How does a small protein grip a surface that mixes charged side chains, hydrophobic groups and backbone in need of hydrogen bonds? The site here, on a YCII-related domain-containing protein from Azospirillum baldaniorum, poses that problem across helix, strand and loop. The binder is a nanobody, and both chains are numbered sequentially rather than by an antibody scheme. Every structure is a computed model, and every binding outcome is a prediction rather than a measurement.

The target sequence is: MIWAIWCKDSGRAAAIRSQFGKDHSAYLTASPLPILMAGPLTGDDGEGSAGSLILVEADSRGAVEAFVSGDPFAVHGVWESFEVQAFRMSRKNL

The starting nanobody is: DVQLVESGGGLVQPGGSLRLSCAASESSIRRFNVAWYRQGPGEQRELVAVIYIGGQIEYADSVKGRFTISRDNAKNMVYLLMSNLRPEDTAVYYCNRSVADPWGQGTQVTVSS

Predicted starting complex, target first:
């Protein structure tokens, strides 16, 4: 099953996101869950960072929550919160 | 909507201990950062401790070694164990996930002989 993960940046993210970016990238690269897409969310002008959007395959919500909680961005407070929702891909044009 | 409710405050002598509780409703505590703040009489709120989603912890320098923050996901609770309390720790204590969110009622801690 595919799951959508919406992570919100904290007020500290602008100061520390670049510090942990390589660790975060390495965490995603080593993921035991297949990642279908991932990227930063931005402001409406395409500038800055507001969070992260990640699509993964997993057997349960619990597996997704454990995965996102282990991310360096969760560990070091780049993200302030996350939401997880089951997703069905009815259209893909990328 | 997430609501956090503080409890466990009281009157304690210098050198004493208290454990504060932060109870969450409507949402799992594991999905957001939780922080304790305090506000003394006539003072601004200050950060005391934070526990991040991934379990990392940070403390204000004034409370390091005396205070311990912890999270119990099964009970949906965050705790602040305060040890070796001093008169300057007297404040209303608040827990919150974001300073942009509404503040709760808080819980009064008074350290006095």
């Amino acid at each position: 099953m595919i799951w959508a993960i919406w992570c919100k940046d904290s007020g500290r993210a602008a100061a520390i996101r670049s510090q942990f970016g390589k660790d975060h990238s390495a965490y995603l690269t080593a993921s035991p869950l297949p990642i279908l897409m991932a990227g930063p969310l931005t402001g409406d002008d395409g500038e800055g960072s507001a969070g992260s959007l990640i699509l993964v395959e997993a057997d349960s919500r619990g597996a997704v929550e454990a995965f996102v909680s282990g991310d360096p961005f969760a560990v070091h407070g780049v993200w302030e919160s996350f939401e997880v929702q089951a997703f069905r891909m009815s259209r893909k044009n990328l | 909507d997430v609501q956090l409710v503080e409890s466990g405050g009281g009157l304690v002598q210098p050198g004493g201990s208290l454990r504060l509780s932060c109870a969450a409703s409507e949402s799992s505590i594991r999905r957001f950062n939780v922080a304790w703040y305090r506000q003394g009489p006539g003072e601004q709120r200050e950060l005391v401790a934070v526990i991040y989603i991934g379990g990392q912890i940070e403390y204000a320098d004034s409370v390091k070694g005396r205070f311990t923050i912890s999270r119990d996901n099964a009970k949906n609770m965050v705790y602040l164990l305060m040890s070796n309390l001093r008169p300057e720790d007297t404040a209303v204590y608040y827990c919150n996930r974001s300073v942009a969110d509404p503040w709760g009622q808080g819980t009064q801690v008074t350290v006095s002989s």

Each design is made from the best one so far, called the parent, and compared with it.

What does Y52H do in the binder's CDR2, where Tyr52 hydrogen-bonds to target Arg12 and lies against His76 and Gly77? The design is a much poorer predicted binder, and the parent stays. No reliable pose emerges, so it is only an inference that the smaller ring cannot span the same target residues.

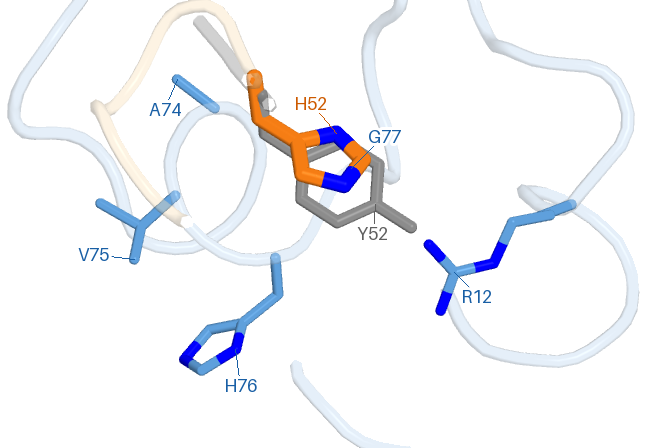
Y52H beside target Arg12, His76 and Gly77, with the old side chain gray, the new one orange and target residues blue, as in all the close-ups. The close-ups each come from a single predicted structure, whose polar contacts are dashed; the text goes by what most predictions agree on, which may be fewer bonds.

How does Y52K fare, putting a flexible, charged chain in place of the same tyrosine? It is predicted to weaken binding greatly and is dropped. The pose is again uncertain. Lysine has no flat face for packing, and its positive charge may be unwelcome near target Arg12.

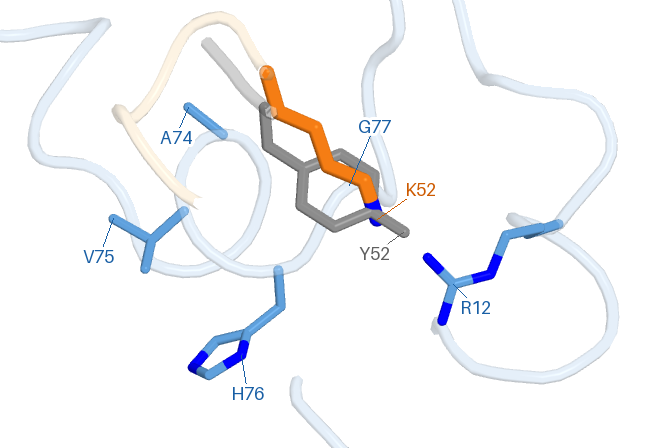
Y52K with target Arg12, His76 and Gly77.

What follows from E58R, a charge reversal at a CDR2 glutamate that only grazes target Arg12? Predicted binding is essentially unchanged, so Glu58 stays. Binder Arg58 brings a like charge close to Arg12, but the old contact was marginal and apparently contributed little in this parent.

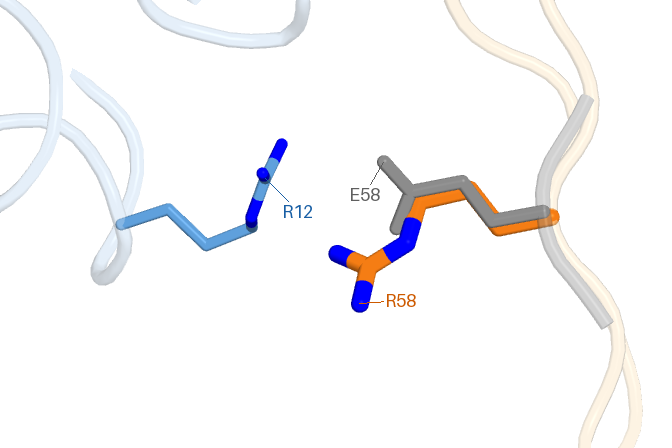
E58R with target Arg12.

What about I53F, at a CDR2 isoleucine that rests against target Ser69, Ala74, Trp79, Ser81 and Phe82? This design is a far better predicted binder and becomes the parent. Phe53 keeps those partners and also reaches target Glu80. Its broad ring probably fills the partly aromatic patch between helix and strand more completely than a short, branched side chain does.

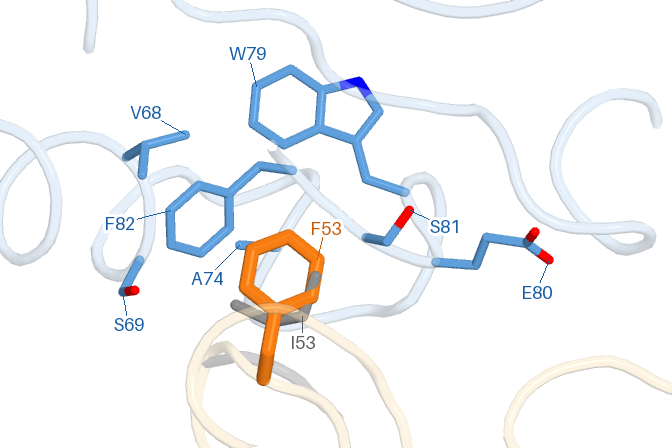
I53F among target Ser69, Ala74, Trp79, Glu80, Ser81 and Phe82.

What happens with F53I/S98N, which restores isoleucine to that patch and changes a CDR3 serine that just brushes target Glu80? The pair is predicted to weaken binding sharply and is not kept. Binder Asn98 gains a hydrogen bond to Glu80, binder Arg30 now packs against target Glu65, and Ile53 touches the same residues as Phe53. These contacts do not explain the decline, though the earlier I53F comparison points to the missing ring.

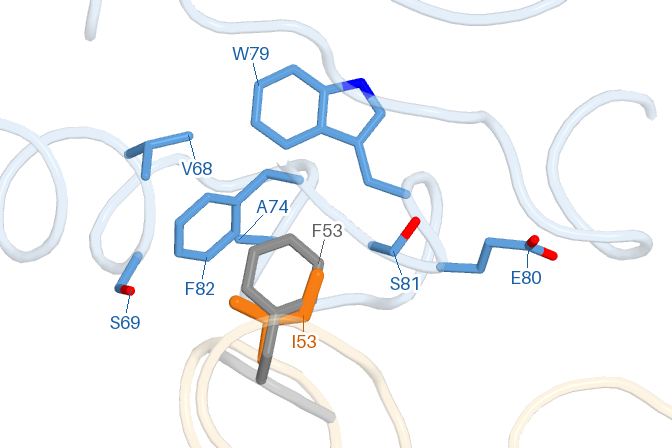
F53I among target Ser69, Ala74, Trp79 and Phe82.

How does Y52F/F53T compare, removing the hydroxyl from the tyrosine that bonds to target Arg12 and replacing the ring beside target Trp79 and Phe82 with threonine? It is a much poorer predicted binder, with no dependable pose, and the parent stands. Lost hydrogen bonding, lost packing or both could be responsible.

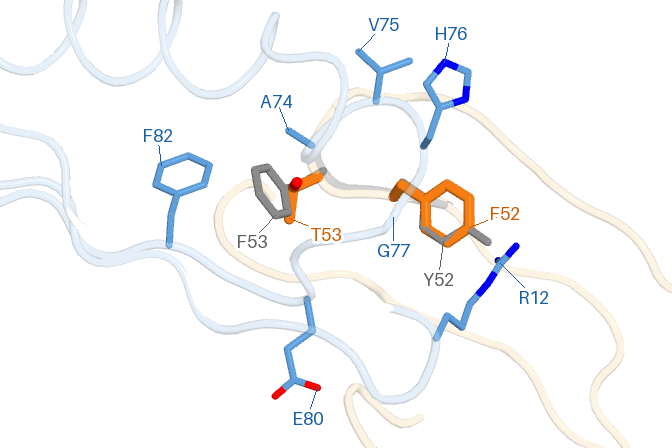
Y52F/F53T with target Arg12, Ala74, His76 and Phe82.

What is the effect of F32L/F53Y, which changes a CDR1 phenylalanine lying against target Ser81 and adds a hydroxyl to the ring in the Trp79 patch? The mutations are predicted to weaken binding greatly and are discarded. The complex cannot be modeled with confidence. Leucine may support CDR1 less well, or the hydroxyl may lack room or a partner, but the pair cannot separate these ideas.

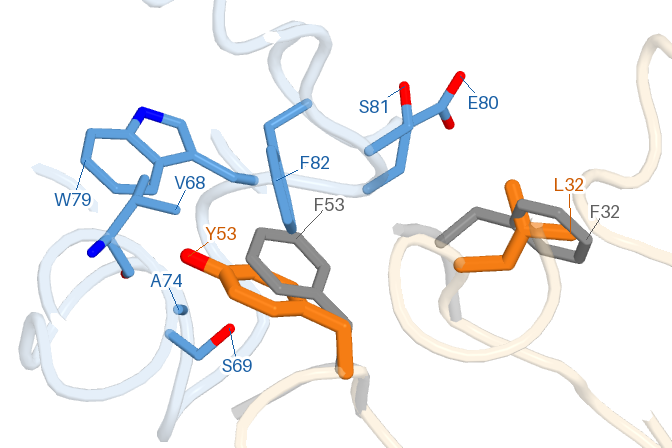
F32L/F53Y laid onto the parent's pose, with target Ser69, Trp79, Ser81 and Phe82.

What does F53M do, offering a flexible hydrophobic chain where phenylalanine meets target Ala74, Trp79 and Phe82? The result is a far poorer predicted binder, so Phe53 remains. No trustworthy pose is found. Hydrophobicity alone seems insufficient here, and a rigid, flat shape may matter too.

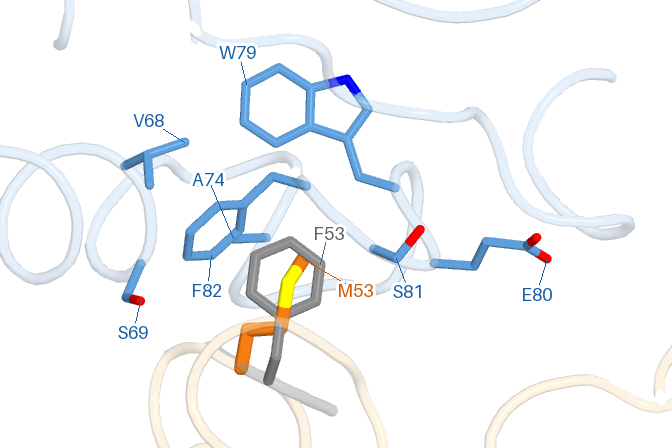
F53M among target Ala74, Trp79, Ser81 and Phe82.

How does S98Q turn out, lengthening the CDR3 side chain that skims target Glu80? It is predicted to weaken binding severely and is left behind. Gln98 still hardly meets Glu80, while neighboring binder Val99 now packs against it. The contacts offer no clear reason for so large a loss.

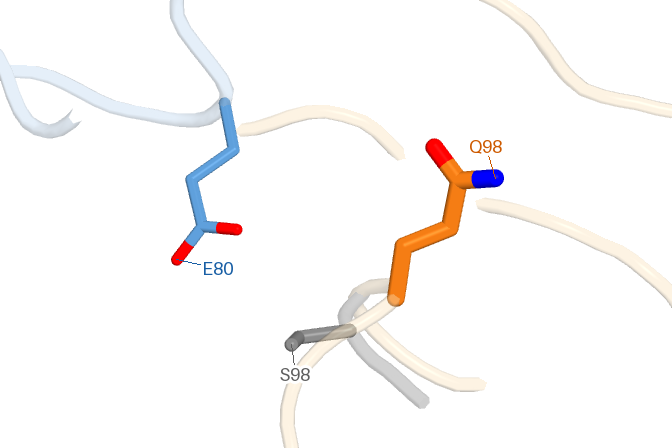
S98Q with target Glu80.

What does Y52H do now that Phe53 sits next door, with Tyr52 still bonding to target Arg12 and covering His76 and Gly77? The design is a poorer predicted binder, though by less than before, and Tyr52 stays. This time the pose can be read: binder His52 touches Gly77 but loses Arg12 and His76. That supports the idea that tyrosine's length and hydroxyl suit this spot.

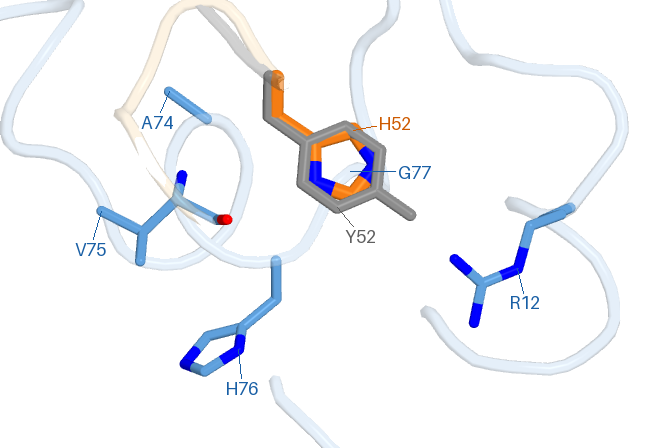
Y52H with target Arg12, His76 and Gly77.

What comes of R31Y in CDR1, where arginine packs against target Phe82 and pairs with it backbone to backbone? The mutation is predicted to strengthen binding and is carried forward. Tyr31 preserves both interactions and also reaches target Glu65 on the helix, packing against it and forming a hydrogen bond. A ring with a polar tip probably suits a spot flanked by an aromatic group and a carboxylate.

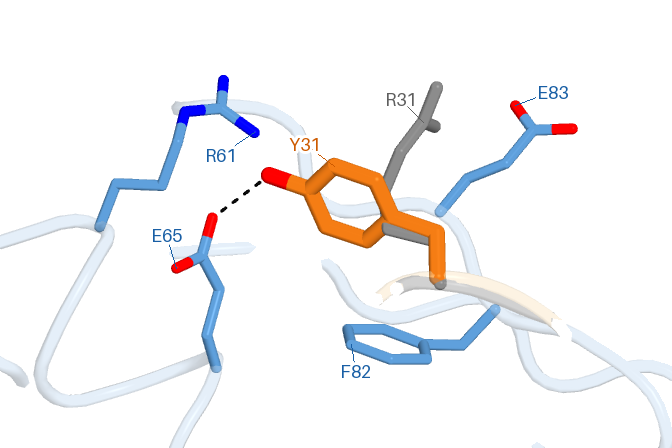
R31Y with target Arg61, Glu65, Phe82 and Glu83.

What about V34I/Q56G, where binder Val34 has no lasting target contact and CDR2's Gln56 rests on target Val75 and hydrogen-bonds to His76? This is a better predicted binder, and both mutations enter the parent. Ile34 remains out of steady contact, while Gly56 trades the side-chain interactions for a backbone hydrogen bond with Val75. Glycine may let the loop settle closer, or isoleucine may improve the nanobody's own packing, and neither can be credited alone.

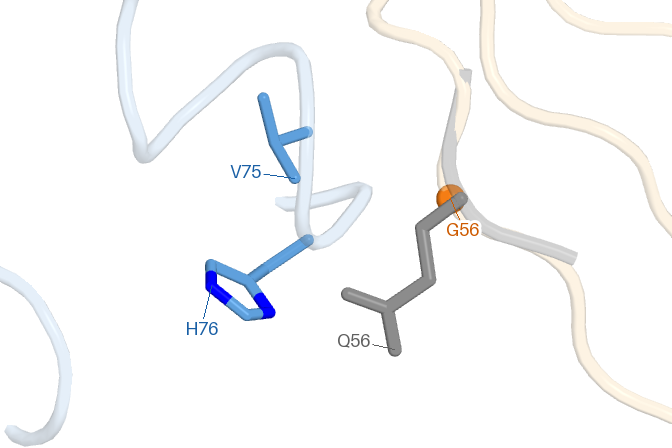
Q56G with target Val75 and His76.

How does F53Y/G54N fare, adding a hydroxyl in the Trp79 patch and a side chain to the CDR2 glycine whose backbone bonds to target Ala74? It is predicted to weaken binding greatly, gives no convincing pose and is set aside. Asparagine may crowd a close backbone approach. Tyr53 is also suspect, as both designs containing it fare badly, but it is never tested alone.

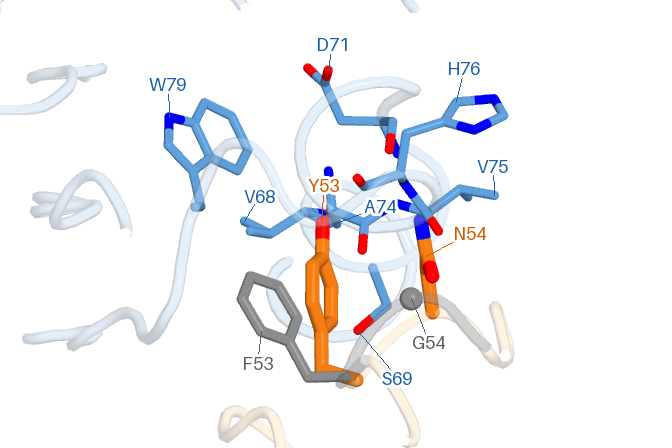
F53Y/G54N laid onto the parent's pose, with target Ser69, Ala74, Val75 and Trp79.

What does Y31R/F53I do, returning the starting residues in place of the rings that meet target Glu65 and the Trp79 patch? The design is a much poorer predicted binder, and the parent is retained. Binder Arg31 forms a salt bridge with target Glu83 and an extra hydrogen bond to the Phe82 backbone, but gives up Glu65. Ile53 loses target Trp79 and Glu80. The new polar contacts apparently cannot make up for this, in line with the separate tests of each ring.

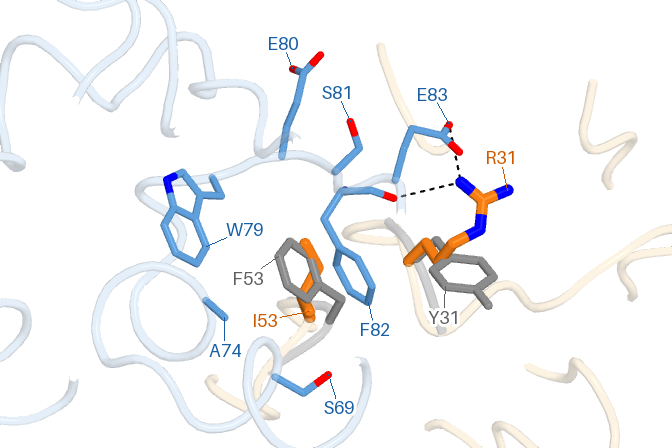
Y31R/F53I with target Trp79, Glu80, Phe82 and Glu83.

How does F53M behave in the current parent, where Phe53 still stretches from target Ser69 to Phe82? It is predicted to weaken binding, less drastically than earlier, and is not adopted. Met53 has a readable pose and keeps the other partners but loses Ser69. The surrounding interface may now tolerate methionine better, though it probably still fills the space less well than the ring.

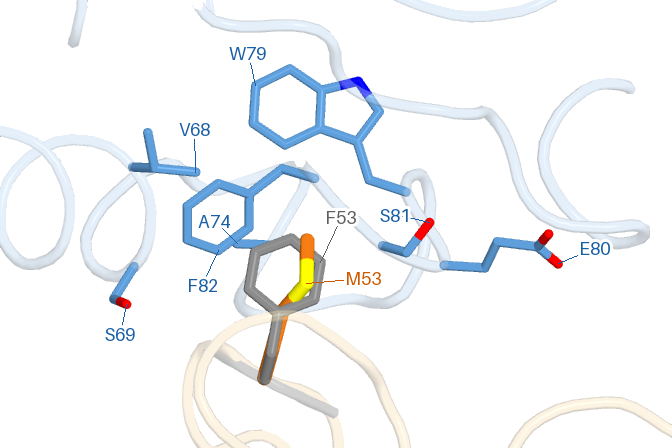
F53M among target Ser69, Ala74, Trp79 and Phe82.

What follows from Y31F/E58S, which changes the tyrosine bonded to target Glu65 and a glutamate that, in this parent, forms a salt bridge with target Arg12? The design is a far poorer predicted binder, so the parent holds. Phe31 keeps its packing and backbone pairing but loses the Glu65 hydrogen bond. Ser58 has no steady contact, and binder Arg30 stops packing against Glu65. Either polar loss could matter, since the neutral E58R result came from a parent without that salt bridge.

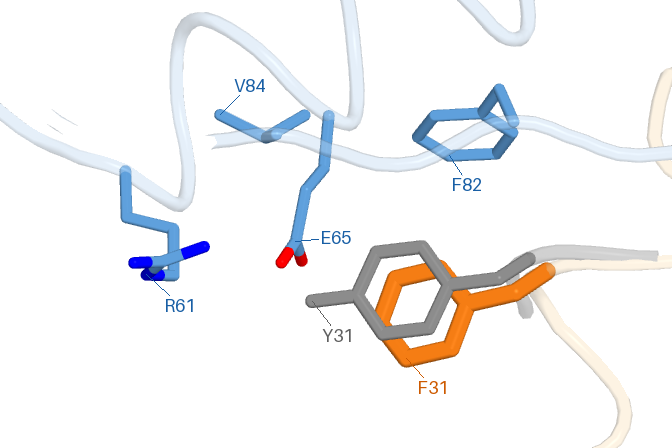
Y31F with target Arg61, Glu65 and Phe82.

The best design overall carries R31Y/V34I/I53F/Q56G. It is a far better predicted binder than the starting nanobody, and its interface is modeled with confidence.

Its sequence is: DVQLVESGGGLVQPGGSLRLSCAASESSIRYFNIAWYRQGPGEQRELVAVIYFGGGIEYADSVKGRFTISRDNAKNMVYLLMSNLRPEDTAVYYCNRSVADPWGQGTQVTVSS

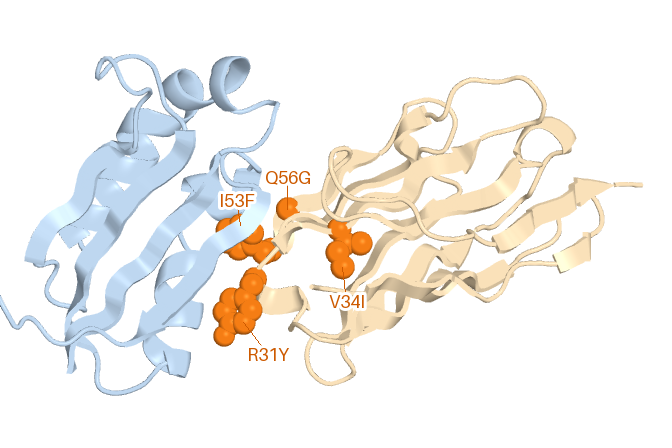
The whole final complex, with the target pale blue, the binder pale orange and the side chains that differ from the start shown as orange spheres.

What, then, does this target want from a binder? The predictions favor aromatic side chains in CDR1 and CDR2, each matched to its surroundings. Binder position 53 prefers phenylalanine against target Ser69, Ala74 and the stretch from Trp79 to Phe82. Position 52 prefers tyrosine, which bonds to target Arg12 while covering Val75 through Gly77. Position 31 favors tyrosine between target Glu65 and Phe82.

Around these rings, the best model relies on backbone pairing: binder Tyr31 and Asn33 with target Phe82 and Glu80, and binder Gly54 and Gly56 with target Ala74 and Val75. Binder Phe32 rests on target Ser81, while Arg30 and Glu58 form salt bridges with target Glu65 and Arg12, although the separate value of these contacts is not established.

The predictions argue against isoleucine or methionine at binder position 53, histidine or lysine at 52, and glutamine at 98. With less certainty, because they were tested only in pairs, they also discourage tyrosine or threonine at 53, leucine at 32, asparagine at 54, and removing the polar groups that meet target Arg12 and Glu65.